Scientist: The target, a Ruminococcus DNA-binding protein or one domain of it, is: MTDIEKALISIIGRGEHNAVKQSEITRLTGLSDRDTRAIIERLRAGGMVICSSNAGRFFPENIEELDSYVKRIQASVRAECIALAPARRLLKEWQREGGYQNGRT

The starting nanobody is: QVQLVESGGGLVQAGGSLRLSCAASRSDFSILRMGWYRQAPGKQRELVADINLEGSTNYADSVKGRFTIARDNAKNTAYLQMNSLKPEDTAVYYCNAGVLGDIVRELWGQGTQVTVSS

A model of the two together, with the target as the first chain:
């Protein structure tokens, strides 16, 4: 685990009442919002649960916070699946019999 | 305990140069971000420049092209090269760092006076 990953884990508070805003992360580490998101993506891929809200980033400390986070992620996944369906239909249409390669729907 | 030790301030004529240094007093802490803020009389403290562990830099618009920040990770030291100095640059310059020990802490230097005369 890198020093910047250890630092970010140390800065992120437990529970929403201890959430940390991006400005605090930047002030302590020099990470941009973009670089912070990339590190959090890697930490999440490694199995960490890191919540976000208007208060900032935090580790969940109770079932209500965890449930709220799970529901938000489920809704986001659902929205992505809804958007994906027409794109997949269009792709199949374009693949049938040499459809238009560089056009629109 | 880790402290920031600052040097390099002073009096200089407009158009001149100064180089500020800021060193951590111990090497067993990881320095994440190092930089300088400045505060002129009657004004709020403002960020001048900083540099993160990976070497990414950030500058206030008022100093871009004139100031350059660099770090030497082996010495836990940052340097602020200040060229083409203007009277408006007159302020107390405070070294500031985010450090990782058992937890992340913010450290401040005692400040160094930079005075640019016309």
């Amino acid at each position: 685990m890198t020093d910047i990953e250890k630092a970010l884990i140390s800065i992120i508070g437990r529970g929403e009442h201890n959430a940390v805003k991006q400005s605090e992360i930047t002030r302590l580490t020099g990470l941009s919002d973009r670089d912070t998101r990339a590190i959090i993506e890697r930490l999440r891929a490694g199995g960490m649960v890191i919540c976000s809200s208007n208060a900032g980033r935090f580790f969940p400390e109770n079932i209500e916070e965890l449930d709220s986070y799970v529901k938000r992620i489920q809704a986001s996944v659902r929205a992505e699946c809804i958007a994906l369906a027409p794109a997949r239909r269009l792709l199949k249409e374009w693949q049938r019999e040499g459809g238009y390669q560089n056009g629109r729907t | 305990q880790v402290q920031l030790v600052e040097s390099g301030g002073g009096l200089v004529q407009a158009g001149g140069s100064l180089r500020l240094s800021c060193a951590a007093s111990r090497s067993d802490f990881s320095i994440l971000r190092m930089g300088w803020y400045r505060q002129a009389p009657g004004k709020q403290r403002e960020l001048v420049a900083d540099i993160n562990l990976e070497g990414s830099t950030n500058y206030a618009d008022s100093v871009k092209g004139r100031f350059t920040i660099a770090r030497d990770n082996a010495k836990n030291t940052a340097y602020l090269q200040m060229n083409s100095l203007k009277p408006e640059d007159t302020a107390v310059y405070y070294c500031n760092a985010g450090v990782l020990g058992d937890i992340v802490r913010e450290l401040w230097g005692q400040g160094t006076q930079v005075t640019v005369s016309s």

Where does it sit?

Colleague: Numbering each chain sequentially, its three CDR loops meet a mostly helical site that includes target Asp3 to Ile11 and Arg27 to Gly30. All structures and outcomes here are computed, not measured. Each round mutates the parent, the best binder so far.

Scientist: First come S30I and I103V. Ser30 hydrogen-bonds to target Asp3, and Ile103 grazes target Ser10. Do they make the binder stickier?

Colleague: Yes, it is predicted to be stickier, and becomes the parent. Ile30 packs against Asp3, while Val103 still grazes Ser10. Packing may serve better than an exposed hydrogen bond, which competes with water.

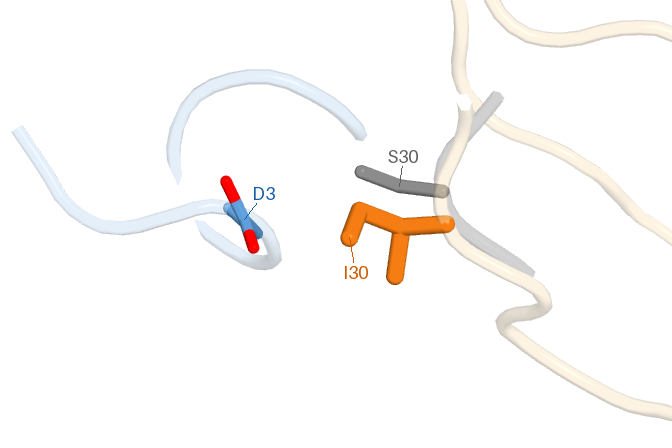
S30I beside target Asp3, with the old side chain gray, the new orange and target residues blue. These views use one predicted model apiece and draw its polar contacts as dashes; the discussion ignores those that don't recur across predictions.

Scientist: Next are R33K, L53I and L100Y. Arg33 hydrogen-bonds to target Arg27's backbone and touches Arg27, Thr29 and Gly30. Leu53 has no steady partner, and Leu100 meets target Asp3 and Ala7. Bad news for binding?

Colleague: Yes, the prediction worsens. Lys33 keeps the hydrogen bond but stops packing on Arg27, Ile53 brushes target Ile4, and Tyr100 meets target Lys6 and Ala7. Possibly costly too, binder Val104 loses its backbone hydrogen bond to target Ser10, and binder Glu106 leaves target Leu28.

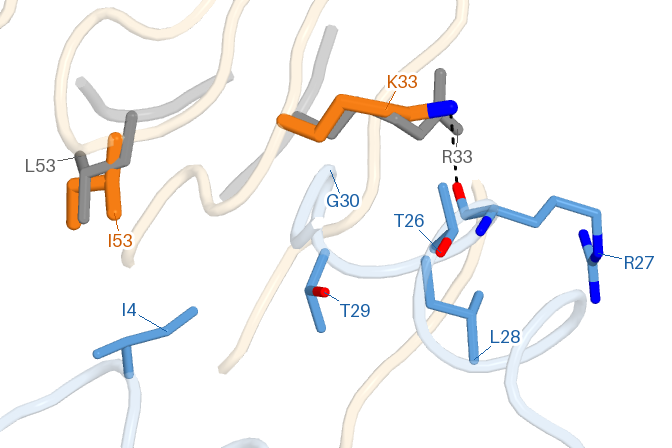
R33K and L53I near target Ile4 and Thr26 to Gly30.

Scientist: Now L53I and L100Y come with E54L. Glu54 lies near target Asp35. Which way does affinity move?

Colleague: Upward in the prediction, so all three carry forward. Leu54 packs against target Leu31, Ile53 against Ile4, and Tyr100 against Lys6 and Ala7. The same Val104 and Glu106 contacts disappear, but replacing repulsion between acids with hydrophobic contact plausibly outweighs that.

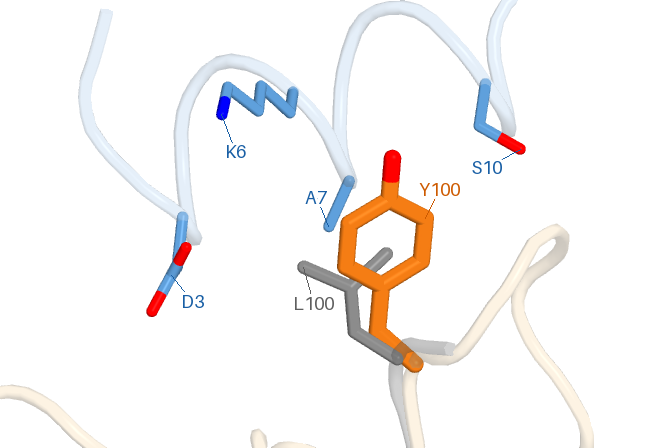
L100Y near target Asp3, Lys6, Ala7 and Ser10.

Scientist: I only have budget for improvements. Do R33E, Y100D and V104D qualify? Arg33 and Tyr100 sit as before, and Val104 rests on target Ala7, Ile11 and Leu28.

Colleague: They don't; predicted binding plunges, with no reliable placement. Burying acid against that hydrophobic patch is probably costly, and Glu33 cannot donate the side-chain hydrogen bond.

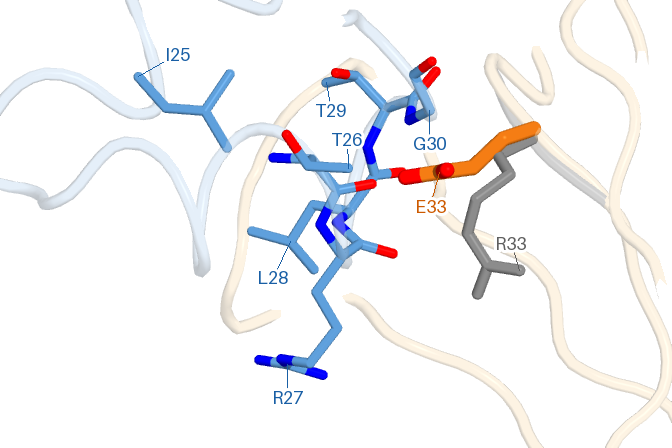
R33E overlaid on the parent's pose, near target Ile25 to Gly30.

Scientist: Do R33Y, S56Y and Y100Q make it stickier? Besides Arg33 and Tyr100, they replace Ser56, which skims target Asp35.

Colleague: No, it is modelled as far less sticky, and its position is uncertain. The new rings may crowd the interface, while glutamine offers less nonpolar surface.

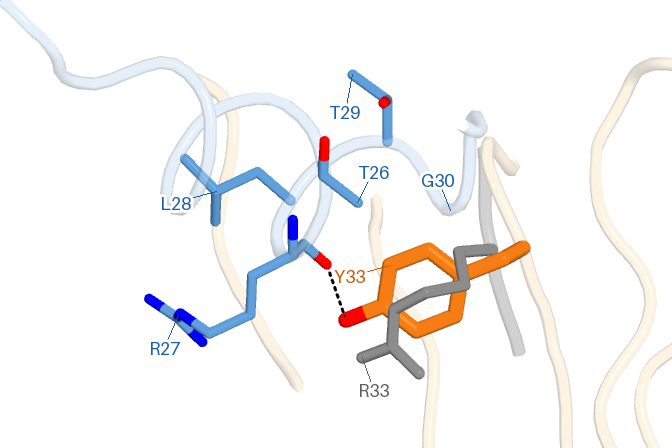
R33Y near target Thr26 to Gly30.

Scientist: Is R33K with R105E bad news? Arg33 holds the target's Arg27 backbone, and Arg105 has no lasting contact.

Colleague: Neither good nor bad, as predicted, so the parent stays. Lys33 keeps that bond and packs along target Leu28 to Gly30, while Glu105 just brushes Leu28. Lysine seems a workable substitute donor.

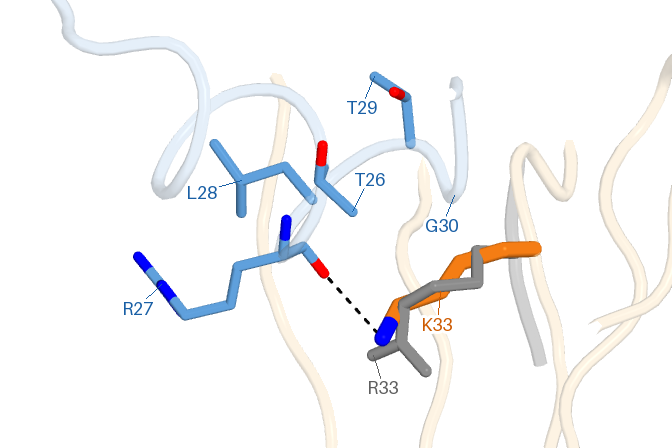
R33K near target Thr26 to Gly30.

Scientist: Where does affinity go with R33M, Y100F and E106D? Arg33 and Tyr100 have their usual partners, and Glu106 forms a salt bridge with target Arg27.

Colleague: Steeply downward, computationally. Phe100 keeps tyrosine's contacts, and Asp106 keeps the bridge while touching target Arg27 and Leu28. Met33 retains target Thr29 and Gly30 but loses the hydrogen bond, making it the likeliest cause.

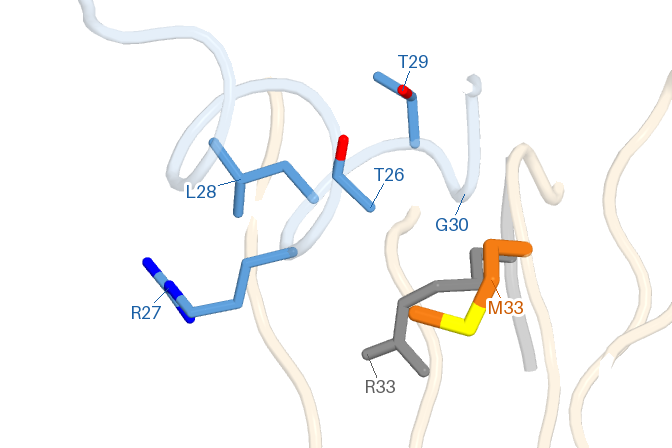
R33M near target Thr26 to Gly30.

Scientist: Do N52S and Y100L earn my budget? Asn52 hydrogen-bonds to target Gly30's backbone, and Tyr100 covers target Lys6 and Ala7.

Colleague: They don't; expected binding falls. Leu100 keeps both partners and adds target Asp3, and binder Leu54 gains target Asp35. Ser52 still touches Gly30 but seems too short for the hydrogen bond.

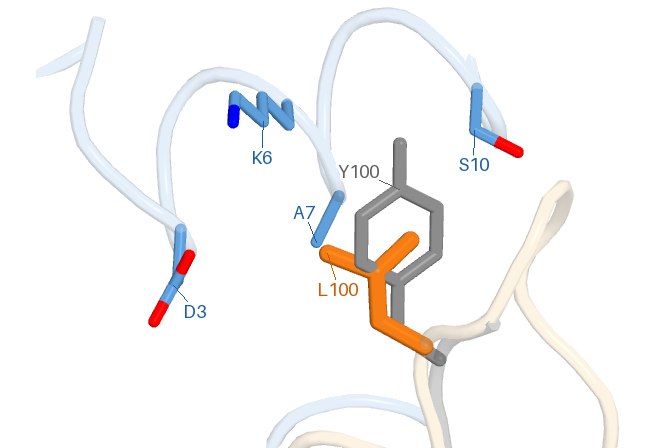
Y100L near target Asp3, Lys6, Ala7 and Ser10.

Scientist: Do I30H and L54F add stickiness? Ile30 leans on target Asp3, and Leu54 on target Leu31.

Colleague: No, predicted stickiness drops sharply. Both contacts survive, and His30 even adds a hydrogen bond to Asp3, so the contacts don't explain it.

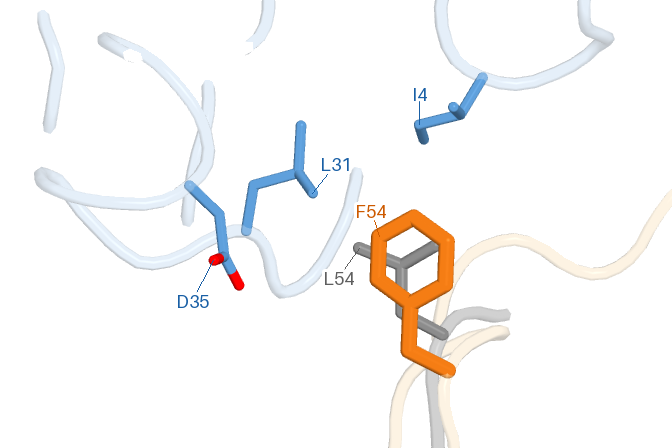
L54F near target Ile4, Leu31 and Asp35.

Scientist: Are G98D, Y100D and V104L bad news? Gly98 grazes target Leu28, Tyr100 covers target Lys6 and Ala7, and Val104 occupies the hydrophobic patch.

Colleague: Yes, very bad in the prediction, which finds no convincing arrangement. Acids beside nonpolar surface are plausible culprits, though leucine may also fit poorly.

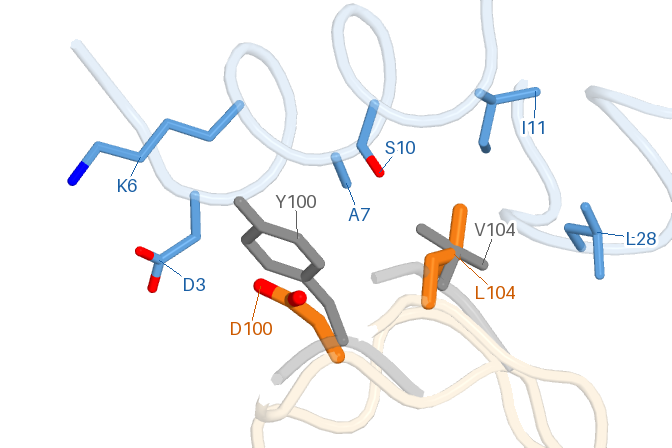
V104L and Y100D overlaid on the parent's pose, near target Lys6, Ala7, Ile11 and Leu28.

Scientist: Which way does affinity move with F29V and R33K? Phe29 has no steady target contact, and Arg33 still bonds to target Arg27's backbone.

Colleague: Upward, as modelled, giving a new parent. Lys33 keeps that bond and reaches target Leu28. Binder Leu54, Tyr100 and Glu106 gain packing on target Asp35, Ser10 and Arg27, respectively. Val29 makes no steady contact, but R33K brought no gain in earlier combinations, so valine may help by reshaping CDR1.

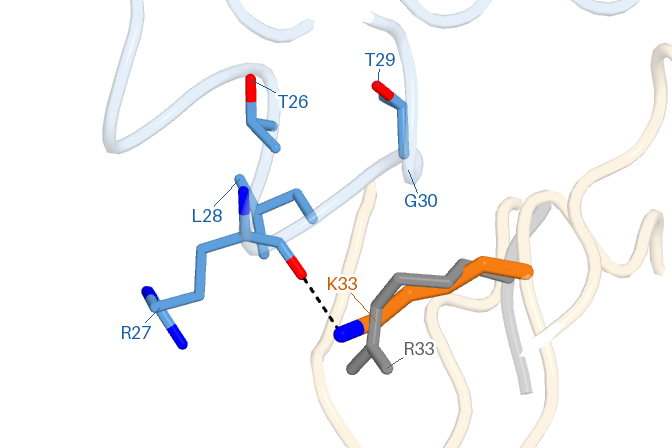
R33K near target Thr26 to Gly30.

Scientist: Do I30S, L32W and Y100F qualify for my budget? Ile30 touches target Asp3, Leu32 target Ala7 and Thr29, and Tyr100 target Lys6, Ala7 and Ser10.

Colleague: They don't; computed binding falls steeply, leaving no trustworthy pose. Tryptophan may be too large for leucine's niche, though the other mutations could contribute.

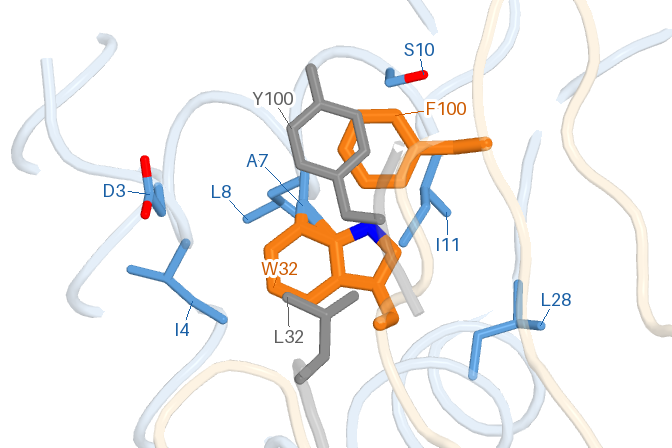
L32W and Y100F near target Asp3, Ile4, Ala7, Ser10 and Leu28.

Scientist: Do L32F and L54I make it stickier? Leu32 sits in that niche, and Leu54 meets target Leu31 and Asp35.

Colleague: No, far less sticky by prediction, with no dependable placement. Both remain hydrophobic, which suggests that shape matters at one position or both.

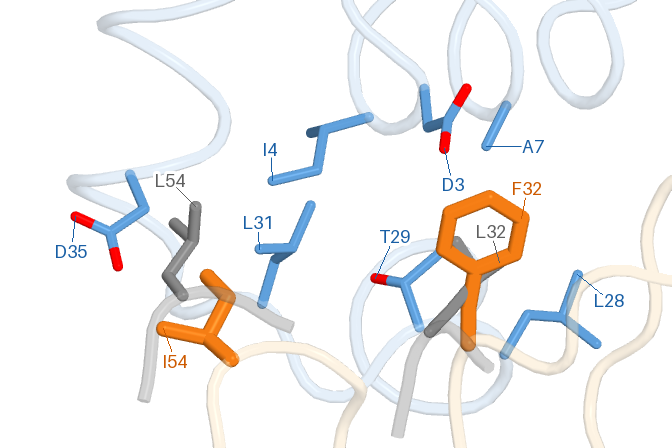
L32F and L54I near target Ala7, Thr29, Leu31 and Asp35.

Scientist: Are L32D and N52F bad news? Leu32 contacts target Ala7 and Thr29, and Asn52 bonds to target Gly30.

Colleague: Yes, predicted binding is far worse and the pose unresolved. Aspartate would probably bury a charge, and phenylalanine's side chain cannot supply asparagine's hydrogen bond.

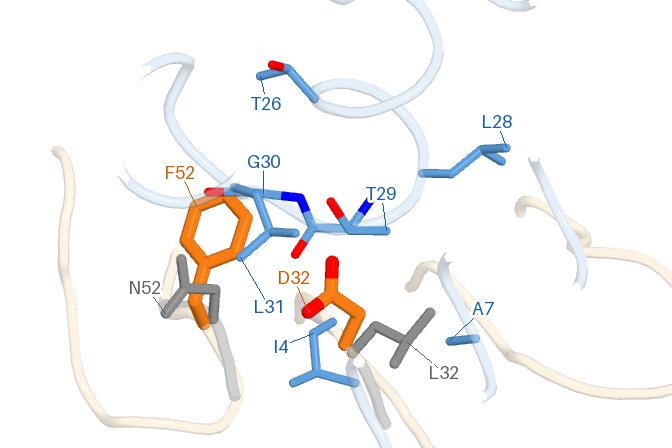
L32D and N52F overlaid on the parent's pose, near target Ala7, Thr29 and Gly30.

Scientist: Where does affinity head with I30D and R105H? Ile30 rests on target Asp3, and Arg105 now skims target Leu28.

Colleague: Far downward in the prediction. Asp30 presses against Asp3, so repulsion is likely. His105 finds no steady partner, binder Tyr100 loses target Ser10, and binder Glu106 stops packing on target Arg27.

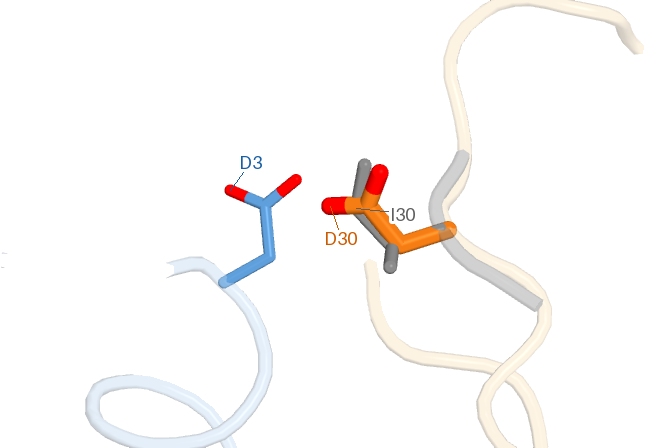
I30D beside target Asp3.

Scientist: Are K33Y and N52K worth my budget? Lys33 and Asn52 hydrogen-bond to the backbone of target Arg27 and Gly30.

Colleague: No; expected binding collapses, and no credible pose emerges. Both replacements can donate hydrogen bonds, but probably with unsuitable reach or geometry.

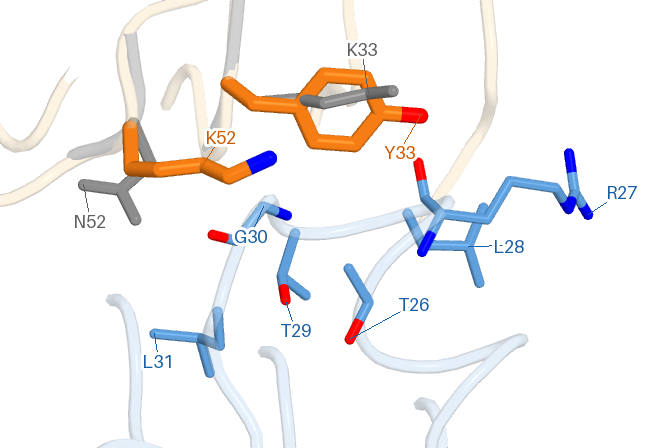
N52K and K33Y overlaid on the parent's pose, near target Thr26 to Leu31.

Scientist: Do G98I and D102N make it stickier? Gly98 brushes target Leu28, and Asp102 target Ser10.

Colleague: No, it is predicted to be much less sticky. Ile98 packs against Leu28, Asn102 still brushes Ser10, and binder Asn52 gains a hydrogen bond to target Thr29's backbone. However, binder Lys33 loses Leu28 and Gly30 on the target, and binder Leu54 loses target Asp35. The added bulk may displace them.

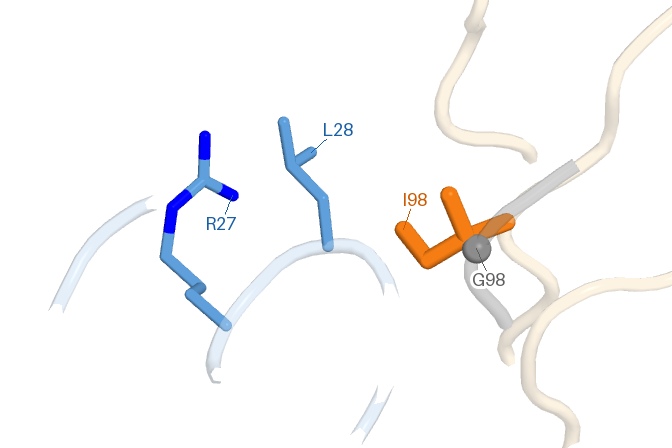
G98I near target Arg27 and Leu28.

Scientist: Which design is best overall?

Colleague: The one carrying F29V, S30I, R33K, L53I, E54L, L100Y and I103V. It is predicted to bind far better than the start, with a confidently modelled interface: QVQLVESGGGLVQAGGSLRLSCAASRSDVIILKMGWYRQAPGKQRELVADINILGSTNYADSVKGRFTIARDNAKNTAYLQMNSLKPEDTAVYYCNAGVYGDVVRELWGQGTQVTVSS

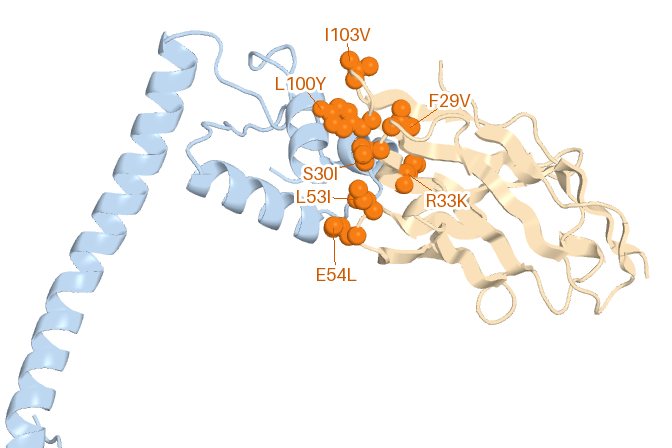
The final complex, with the target pale blue, the binder pale orange and side chains changed from the start as orange spheres.

Scientist: So what does this target want?

Colleague: Mutations came in groups, so individual roles are inferred. The predictions favor closely fitting, nonpolar packing: binder Leu32 against target Ala7 and Thr29, Val104 against target Ala7, Ile11 and Leu28, and Tyr100 along target Lys6, Ala7 and Ser10. Binder Ile30, Ile53 and Leu54 extend that coverage to target Asp3, Ile4 and Leu31.

They also favor well-placed polar anchors: binder Lys33 or Arg33 bonding to target Arg27's backbone, Asn52 to target Gly30's backbone, and Glu106 pairing with target Arg27's charge. They disfavor losing those backbone bonds, aromatic rings at binder positions 32, 33, 52 and 54, bulk at 98, and acids facing the hydrophobic patch or target Asp3 and Asp35.